Side-chain variants of a nanobody against an OmpR/PhoB-type domain

The target is an OmpR/PhoB-type domain-containing protein from Bacillales, represented by the sequence: MYLDKDCYLDVSQEVLVKRGLRIHFSRIQFRILERLAQDICRPVSSEEIIAYAWGPHSLVSKDELYVYINRIRNRLEDNPKKPKYLLSVRGYGYILFQRVKDTDLLKKH

The binder is a 125-residue nanobody with the starting sequence: EVQLLESGGGEVQPGGSLRLSCAASGFTVRNNLMSWYRQAPGKQREWVSTIAPSGGIQYAESVKGRFTISRDNAKNTLYLQMSSLRAEDTAVYYCANLSVEIDPELQIIIAVYYWGQGTLVTVKP

Predicted structure:
Amino acid sequence: MYLDKDCYLDVSQEVLVKRGLRIHFSRIQFRILERLAQDICRPVSSEEIIAYAWGPHSLVSKDELYVYINRIRNRLEDNPKKPKYLLSVRGYGYILFQRVKDTDLLKKH
Amino acid sequence: EVQLLESGGGEVQPGGSLRLSCAASGFTVRNNLMSWYRQAPGKQREWVSTIAPSGGIQYAESVKGRFTISRDNAKNTLYLQMSSLRAEDTAVYYCANLSVEIDPELQIIIAVYYWGQGTLVTVKP
């Protein structure tokens, strides 16, 4: 799945290919990305992400999810404070965006 | 202040049509990712359709070919034209704006959902 022209998420190998470099994620980090990618460009609640990544009976908190999101952003984003792909959705959860021309839902004309 | 006001819900026979409207204020519909969601009694909220600033449109598989999302930029209004309605389309329909903003306190980029109050669509037997 392409997130951008030179940013590719390889689900089968659990890696991000960014500008030709392979970036590995932990299993939990990758499951978070995978869940978000299943609903690309649409928000996923923190509860759904936690259930997918850690299991439906997990005691993982939203604060712990936030720690993992920050770790993912540090590898995924050029500037983690100004994310292009992985945004927080206030009071709800997170969203993963694509920036590829035909799928970039946030591109303005 | 962001506000979304849905209208156009009502009762309709199977196979019938309705047009939902969502009047927006406090932001420009054209410049934002706009969506319709629905929630049937006892079920979780379900995504229906999205129109992006680019003009890109997506539909949930369950509504493809029956529903049409559109916008009128002069009226700052989002629409959902529903046709060939079925009993399973009975739900409260919500207009949603997903706004990408800078949090003024933290100086970070976030997304914020804004929701309307909803409009009820009932498909009668």

The site centres on the target's strand residues Leu87, Ser88 and Val89, flanked by loops bearing Arg42, Pro43, Lys81, Arg90 and Leu105. The nanobody's CDR3 pairs with the target backbone and covers its hydrophobic side chains, while CDR1 and CDR2 reach Leu105. Numbering is sequential along each chain, not by antibody convention. All structures and outcomes here are computed, and none has been checked by experiment.

The first candidate has tryptophan in place of Ile110, a CDR3 residue that grazes the target's Leu87, Ser88 and Arg90. Its predicted affinity decreases. No reliable pose emerges, though the large ring may fit poorly beside the paired backbones.

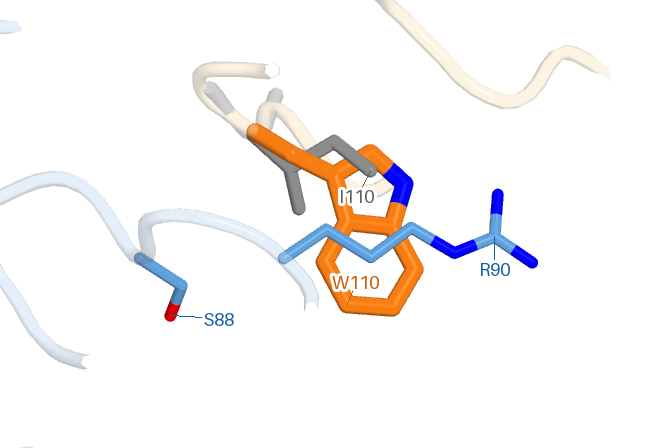
Tryptophan (orange) in place of Ile110 (gray), with target Ser88 and Arg90 (blue). Each close-up shows one of several predicted models, with close polar atoms joined by dashes; the text follows the consensus of the predictions, so the two can differ.

Serine in place of Asp103 alters a CDR3 residue with no persistent target contact. Modelled binding after the swap is weaker. The variant cannot be placed with confidence, and the contacts offer no explanation.

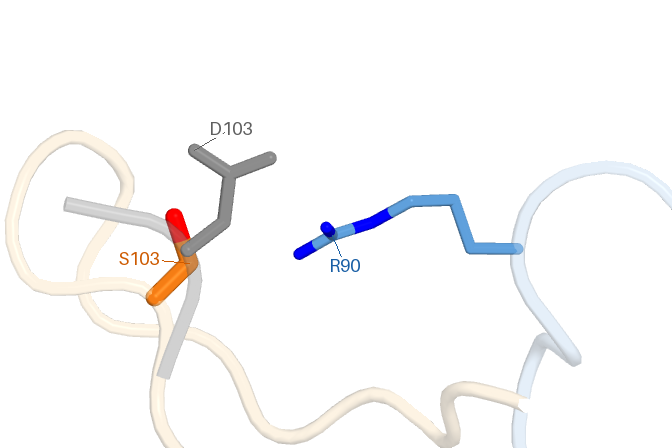
Serine in place of Asp103, with target Arg90.

Serine in place of Ala111 changes a CDR3 residue that lies against the target's Val89 and forms backbone hydrogen bonds with Ser88 and Arg90. The prediction is much poorer binding. The resulting pose is uncertain, but a hydroxyl may be costly to bury here.

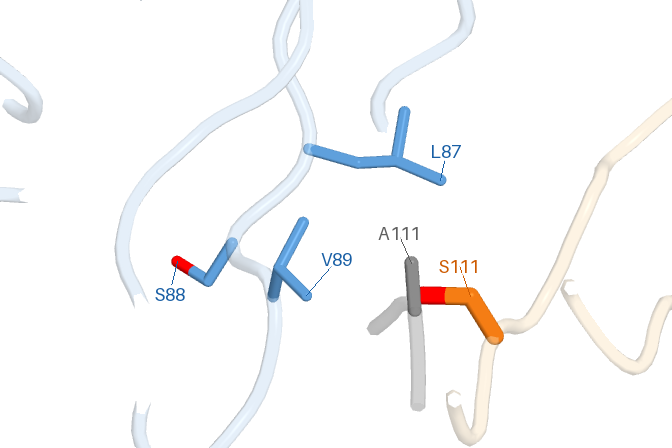
Serine in place of Ala111, overlaid on the earlier pose, with target Leu87, Ser88 and Val89.

Threonine in place of Gln58 shortens a CDR2 side chain that brushes the target's Arg42. Computed affinity falls. With no dependable pose, the cause remains open.

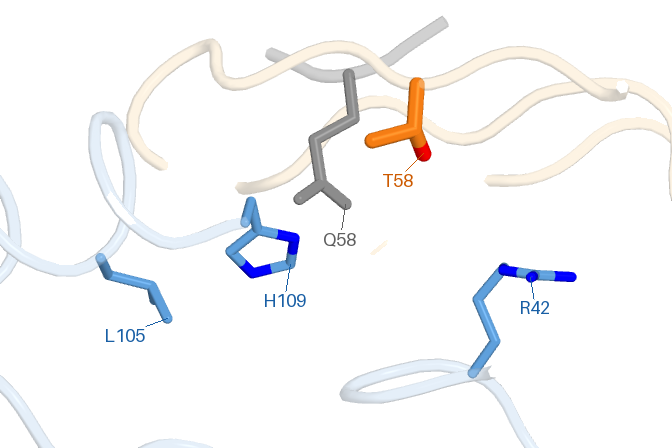
Threonine in place of Gln58, with target Arg42, Leu105 and His109.

Glutamate in place of Ile110 puts a charge where the binder skims target residues Leu87, Ser88 and Arg90. Binding is predicted to be weaker. The pose is again unresolved; together with the tryptophan result, the loss suggests a preference for a moderately sized aliphatic residue.

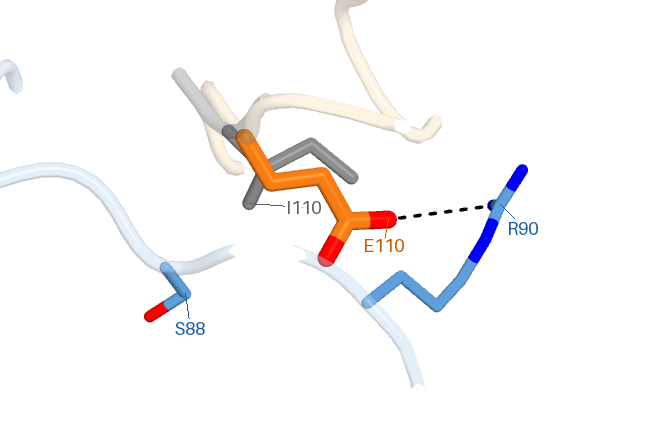
Glutamate in place of Ile110, with target Ser88 and Arg90.

Serine in place of Asn31 trims a CDR1 residue that just reaches the target's Lys108. The prediction leaves binding essentially unaffected. Serine makes no lasting contact, so the original touch probably contributes little.

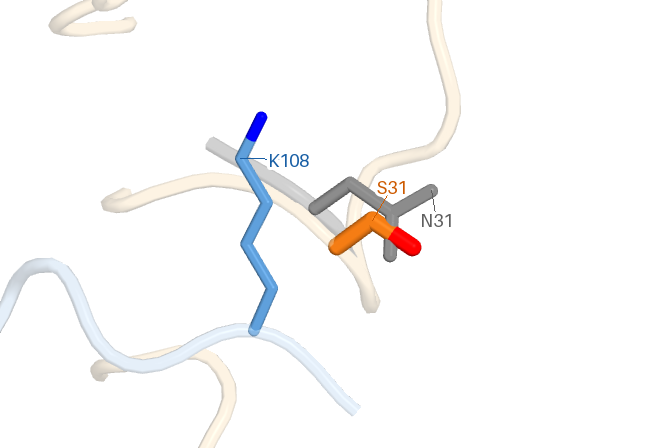
Serine in place of Asn31, with target Lys108.

Aspartate in place of Asn31 sets a negative charge near the same lysine. Predicted affinity is roughly maintained. The contact stays marginal, and the starting sequence remains the best design so far.

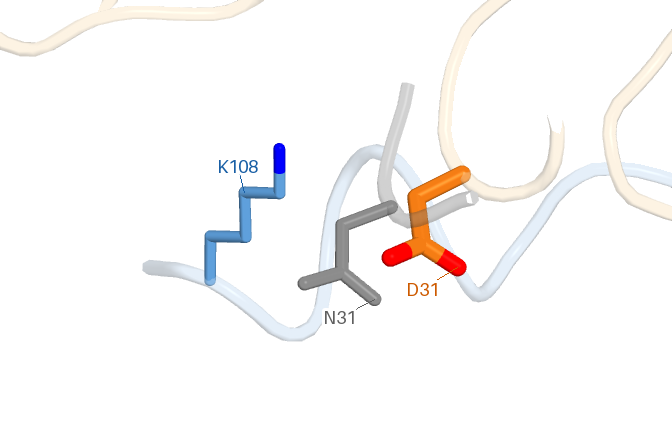
Aspartate in place of Asn31, with target Lys108.

The next candidate has tyrosine in place of Leu33, a CDR1 residue resting on the target's Leu105. Modelled binding is stronger. Tyrosine lies against target Phe97, and this aromatic contact may outweigh the loss of a backbone hydrogen bond between binder Ile109 and target Lys81. Tyr33 is carried forward.

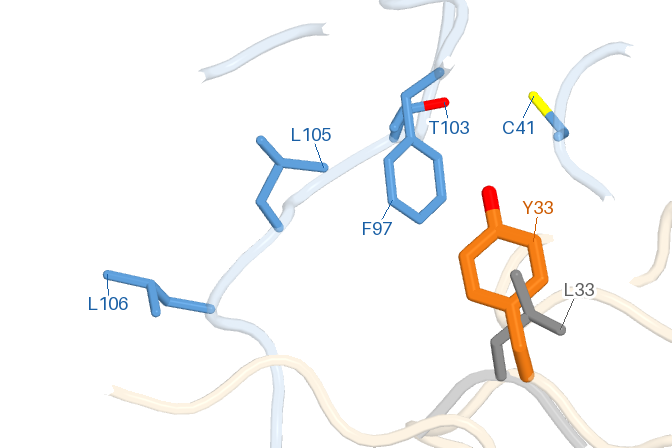
Tyrosine in place of Leu33, with target Cys41, Phe97 and Leu105.

Aspartate in place of Gln58 replaces a side chain that now hydrogen-bonds to the target's Arg42. The computed result is little change in binding. Aspartate makes no steady contact, and binder Ile110 leaves target Arg90. Why this is tolerated when threonine earlier was not is unclear.

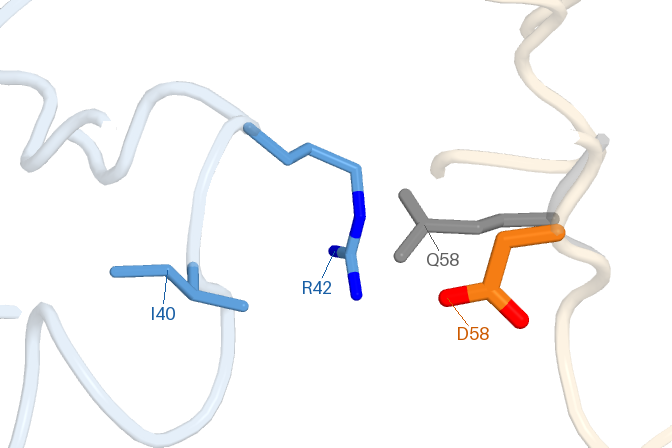
Aspartate in place of Gln58, with target Ile40 and Arg42.

Threonine in place of Asn31 alters a residue now grazing the target's Lys107, Lys108 and His109. Expected affinity holds about level. Those contacts lapse, as does the packing of binder Ile110 on target Arg90, apparently at little cost.

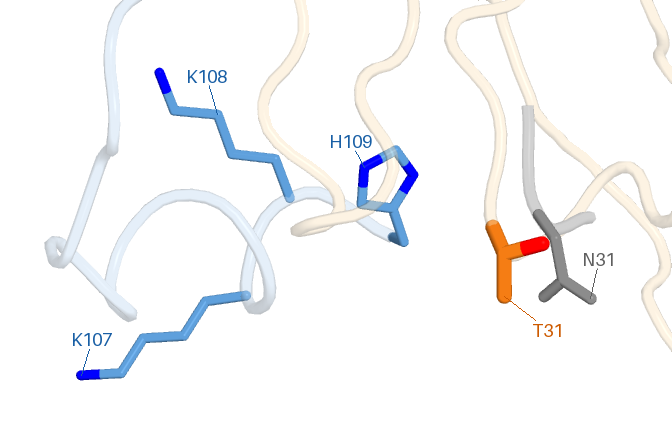
Threonine in place of Asn31, with target Lys107, Lys108 and His109.

Isoleucine in place of Val100 enlarges a CDR3 residue nestled among the target's Leu87, Phe97, Leu105 and Leu106. Predicted binding is about the same. Isoleucine retains only Leu87 and Phe97, so the added carbon seems to bring no better fit.

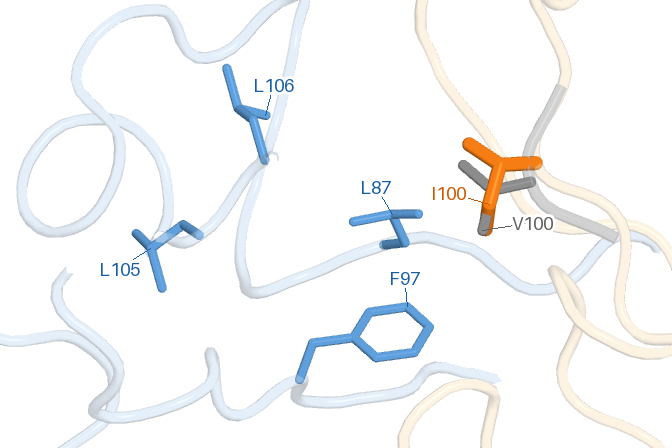
Isoleucine in place of Val100, with target Leu87, Phe97, Leu105 and Leu106.

Aspartate in place of Asn31 returns, now alongside Tyr33, at the position brushing the target's Lys107 through His109. Binding is again largely unaffected in the model. Aspartate holds no contact, perhaps because the target's tail is too mobile for a stable salt bridge.

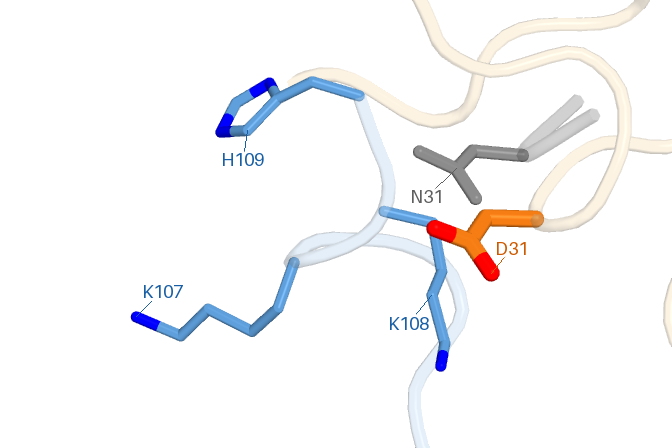
Aspartate in place of Asn31, with target Lys107, Lys108 and His109.

Threonine in place of Ser54 adds a methyl group to a CDR2 residue lightly touching the target's Asp102. Computed affinity is approximately maintained. The touch persists, plausibly because the hydroxyl is conserved, while binder Ile110 comes off target Arg90.

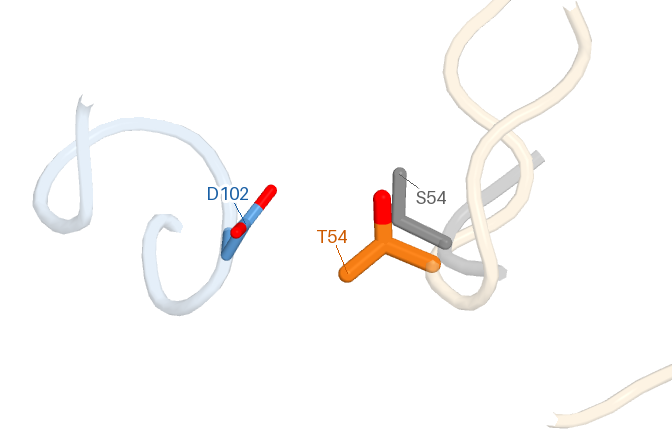
Threonine in place of Ser54, with target Asp102.

Tryptophan in place of Ile108 changes a CDR3 residue in glancing contact with the target's Lys81. Modelled binding is weaker. The ring packs against target Tyr66 and Lys81, and binder Ile110 loses target Arg90. Neutral swaps share that loss, so the ring's rigid bulk is the likelier cause.

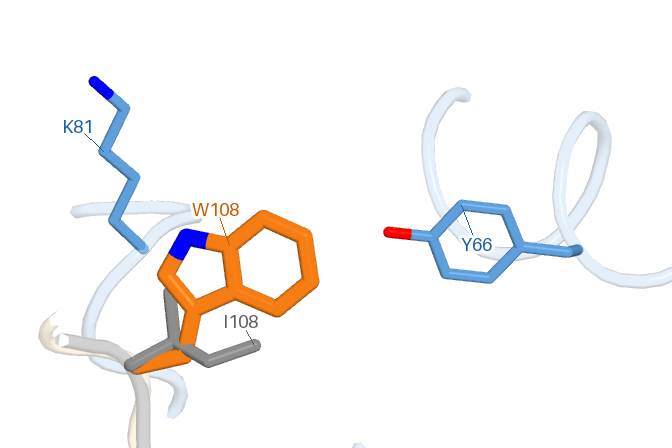
Tryptophan in place of Ile108, with target Tyr66 and Lys81.

Serine in place of Ala52 adds a hydroxyl at a CDR2 position with no regular target contact. The prediction is improved binding. Serine itself only grazes target Asp102, but binder Ser54 gains a backbone hydrogen bond to it, suggesting a better seated loop, although Ile110 parts from target Arg90. Ser52 joins Tyr33 in the best design so far.

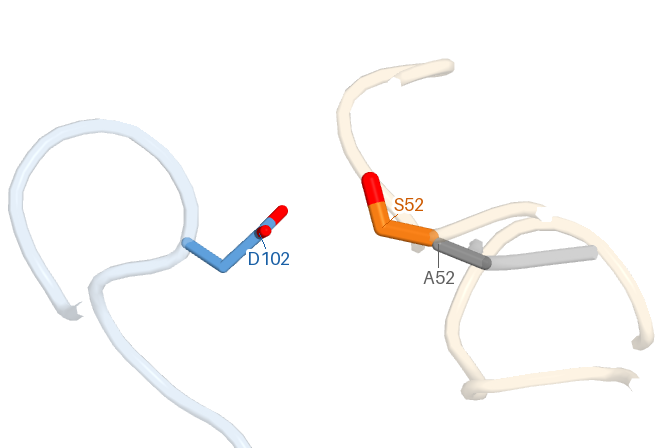
Serine in place of Ala52, with target Asp102.

Methionine in place of Ile108 revisits the residue that brushes the target's Lys81. Predicted affinity increases greatly. Methionine packs against that lysine, its flexible chain perhaps fitting where branched isoleucine and rigid tryptophan fit less well. Elsewhere, binder Ser52 gains a hydrogen bond to target Asp102 as Tyr33 loses its own, and binder Pro53 and Ile110 settle onto target Leu105 and Arg90, respectively. Met108 is kept.

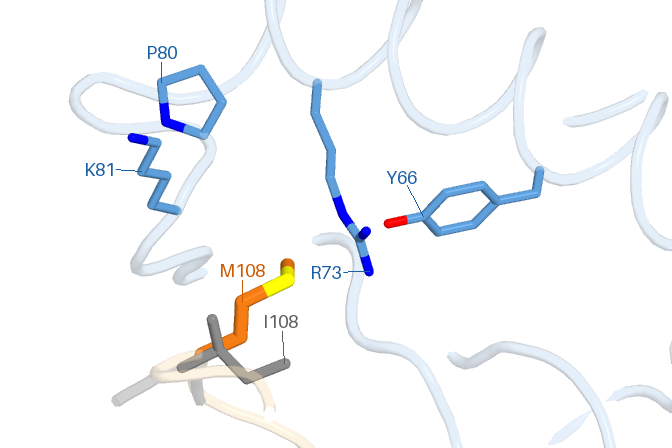
Methionine in place of Ile108, with target Tyr66, Arg73, Pro80 and Lys81.

Leucine in place of Ala111 enlarges the residue that touches target Val89 and pairs with the backbone of Ser88 and Arg90. Computed binding is far weaker. Leucine keeps these contacts and adds target Leu87, Ile95, Phe97 and Leu105, but binder Tyr33 loses Phe97, and Pro53 shifts from target Asp102 and Leu105 to Asp104. It probably crowds its neighbours; since serine also fares badly, the position seems to need a residue both small and nonpolar.

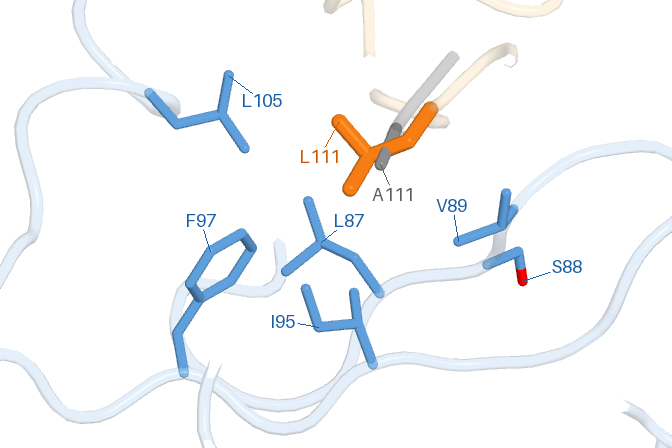
Leucine in place of Ala111, with target Leu87, Val89, Ile95, Phe97 and Leu105.

Methionine in place of Ser54 replaces a residue that now rests on target Lys101 and hydrogen-bonds to Asp102 through both backbone and side chain. The prediction is poorer binding. Methionine merely packs against Asp102, which binder Ser52 and Pro53 release, and Tyr33 loses target Leu105. A new salt bridge from binder Asp103 to target Arg90 apparently cannot replace the polar network.

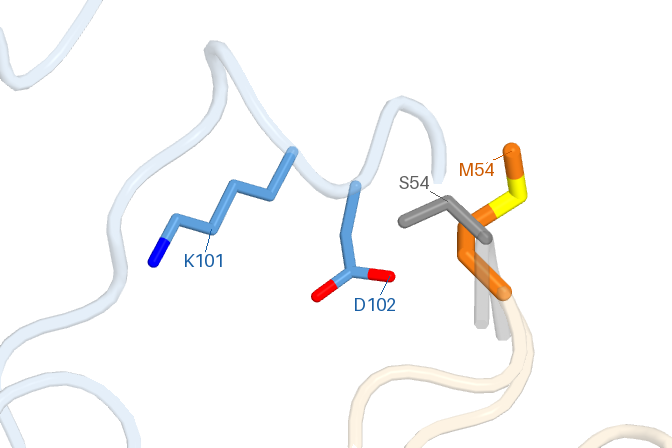
Methionine in place of Ser54, with target Lys101 and Asp102.

Aspartate in place of Tyr33 exchanges a ring lying against the target's Cys41, Phe97 and Leu105 for a short acid. Modelled affinity drops sharply. Aspartate scarcely reaches Cys41, and binder Ser52 and Pro53 lose their contacts, although the salt bridge to target Arg90 appears again. A charge probably suits this hydrophobic patch far less than leucine or tyrosine does.

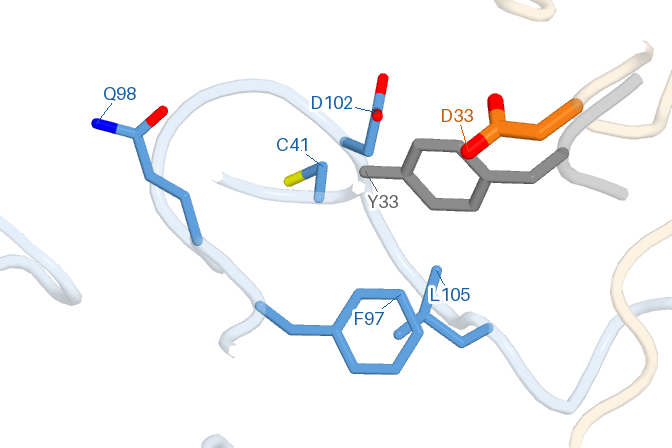
Aspartate in place of Tyr33, with target Cys41, Phe97, Asp102 and Leu105.

The best design overall combines Tyr33, Ser52 and Met108, and is predicted to bind far better than the start, with a confidently modelled interface. Its sequence is: EVQLLESGGGEVQPGGSLRLSCAASGFTVRNNYMSWYRQAPGKQREWVSTISPSGGIQYAESVKGRFTISRDNAKNTLYLQMSSLRAEDTAVYYCANLSVEIDPELQMIIAVYYWGQGTLVTVKP

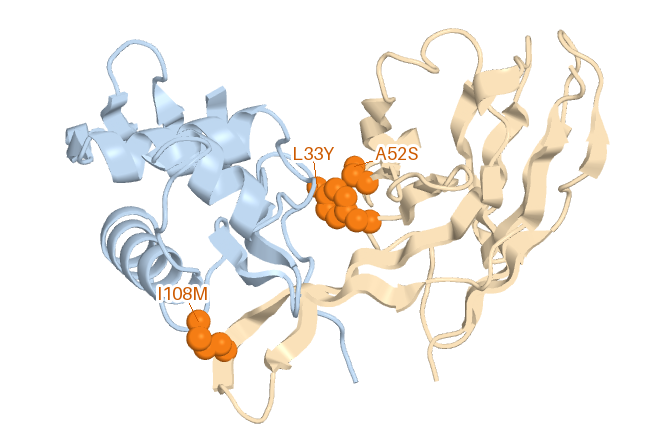
The final complex, with the target pale blue, the binder pale orange and the side chains that differ from the start as orange spheres.

The predictions favor a binder whose CDR3 pairs with the backbone of target Ser88 and Arg90 through a small, nonpolar Ala111. Around it, binder Leu98, Val100, Ile109, Ile110, Val112 and Tyr113 supply hydrophobic packing, while framework Trp47 rests on target Arg42. The models prefer an aromatic residue at binder position 33 for the Cys41, Phe97 and Leu105 patch, small hydroxyl-bearing residues at 52 and 54 for target Asp102, and flexible methionine at 108 for target Lys81. Binder position 31 tolerates every small polar residue tried.

The predictions disfavor serine or leucine at binder position 111, aspartate at 33, methionine at 54, tryptophan at 108 or 110, and glutamate at 110, along with serine at 103 and threonine at 58 for reasons that remain unclear. Extra contacts at one position do not guarantee a predicted gain, especially when they displace those of its neighbours.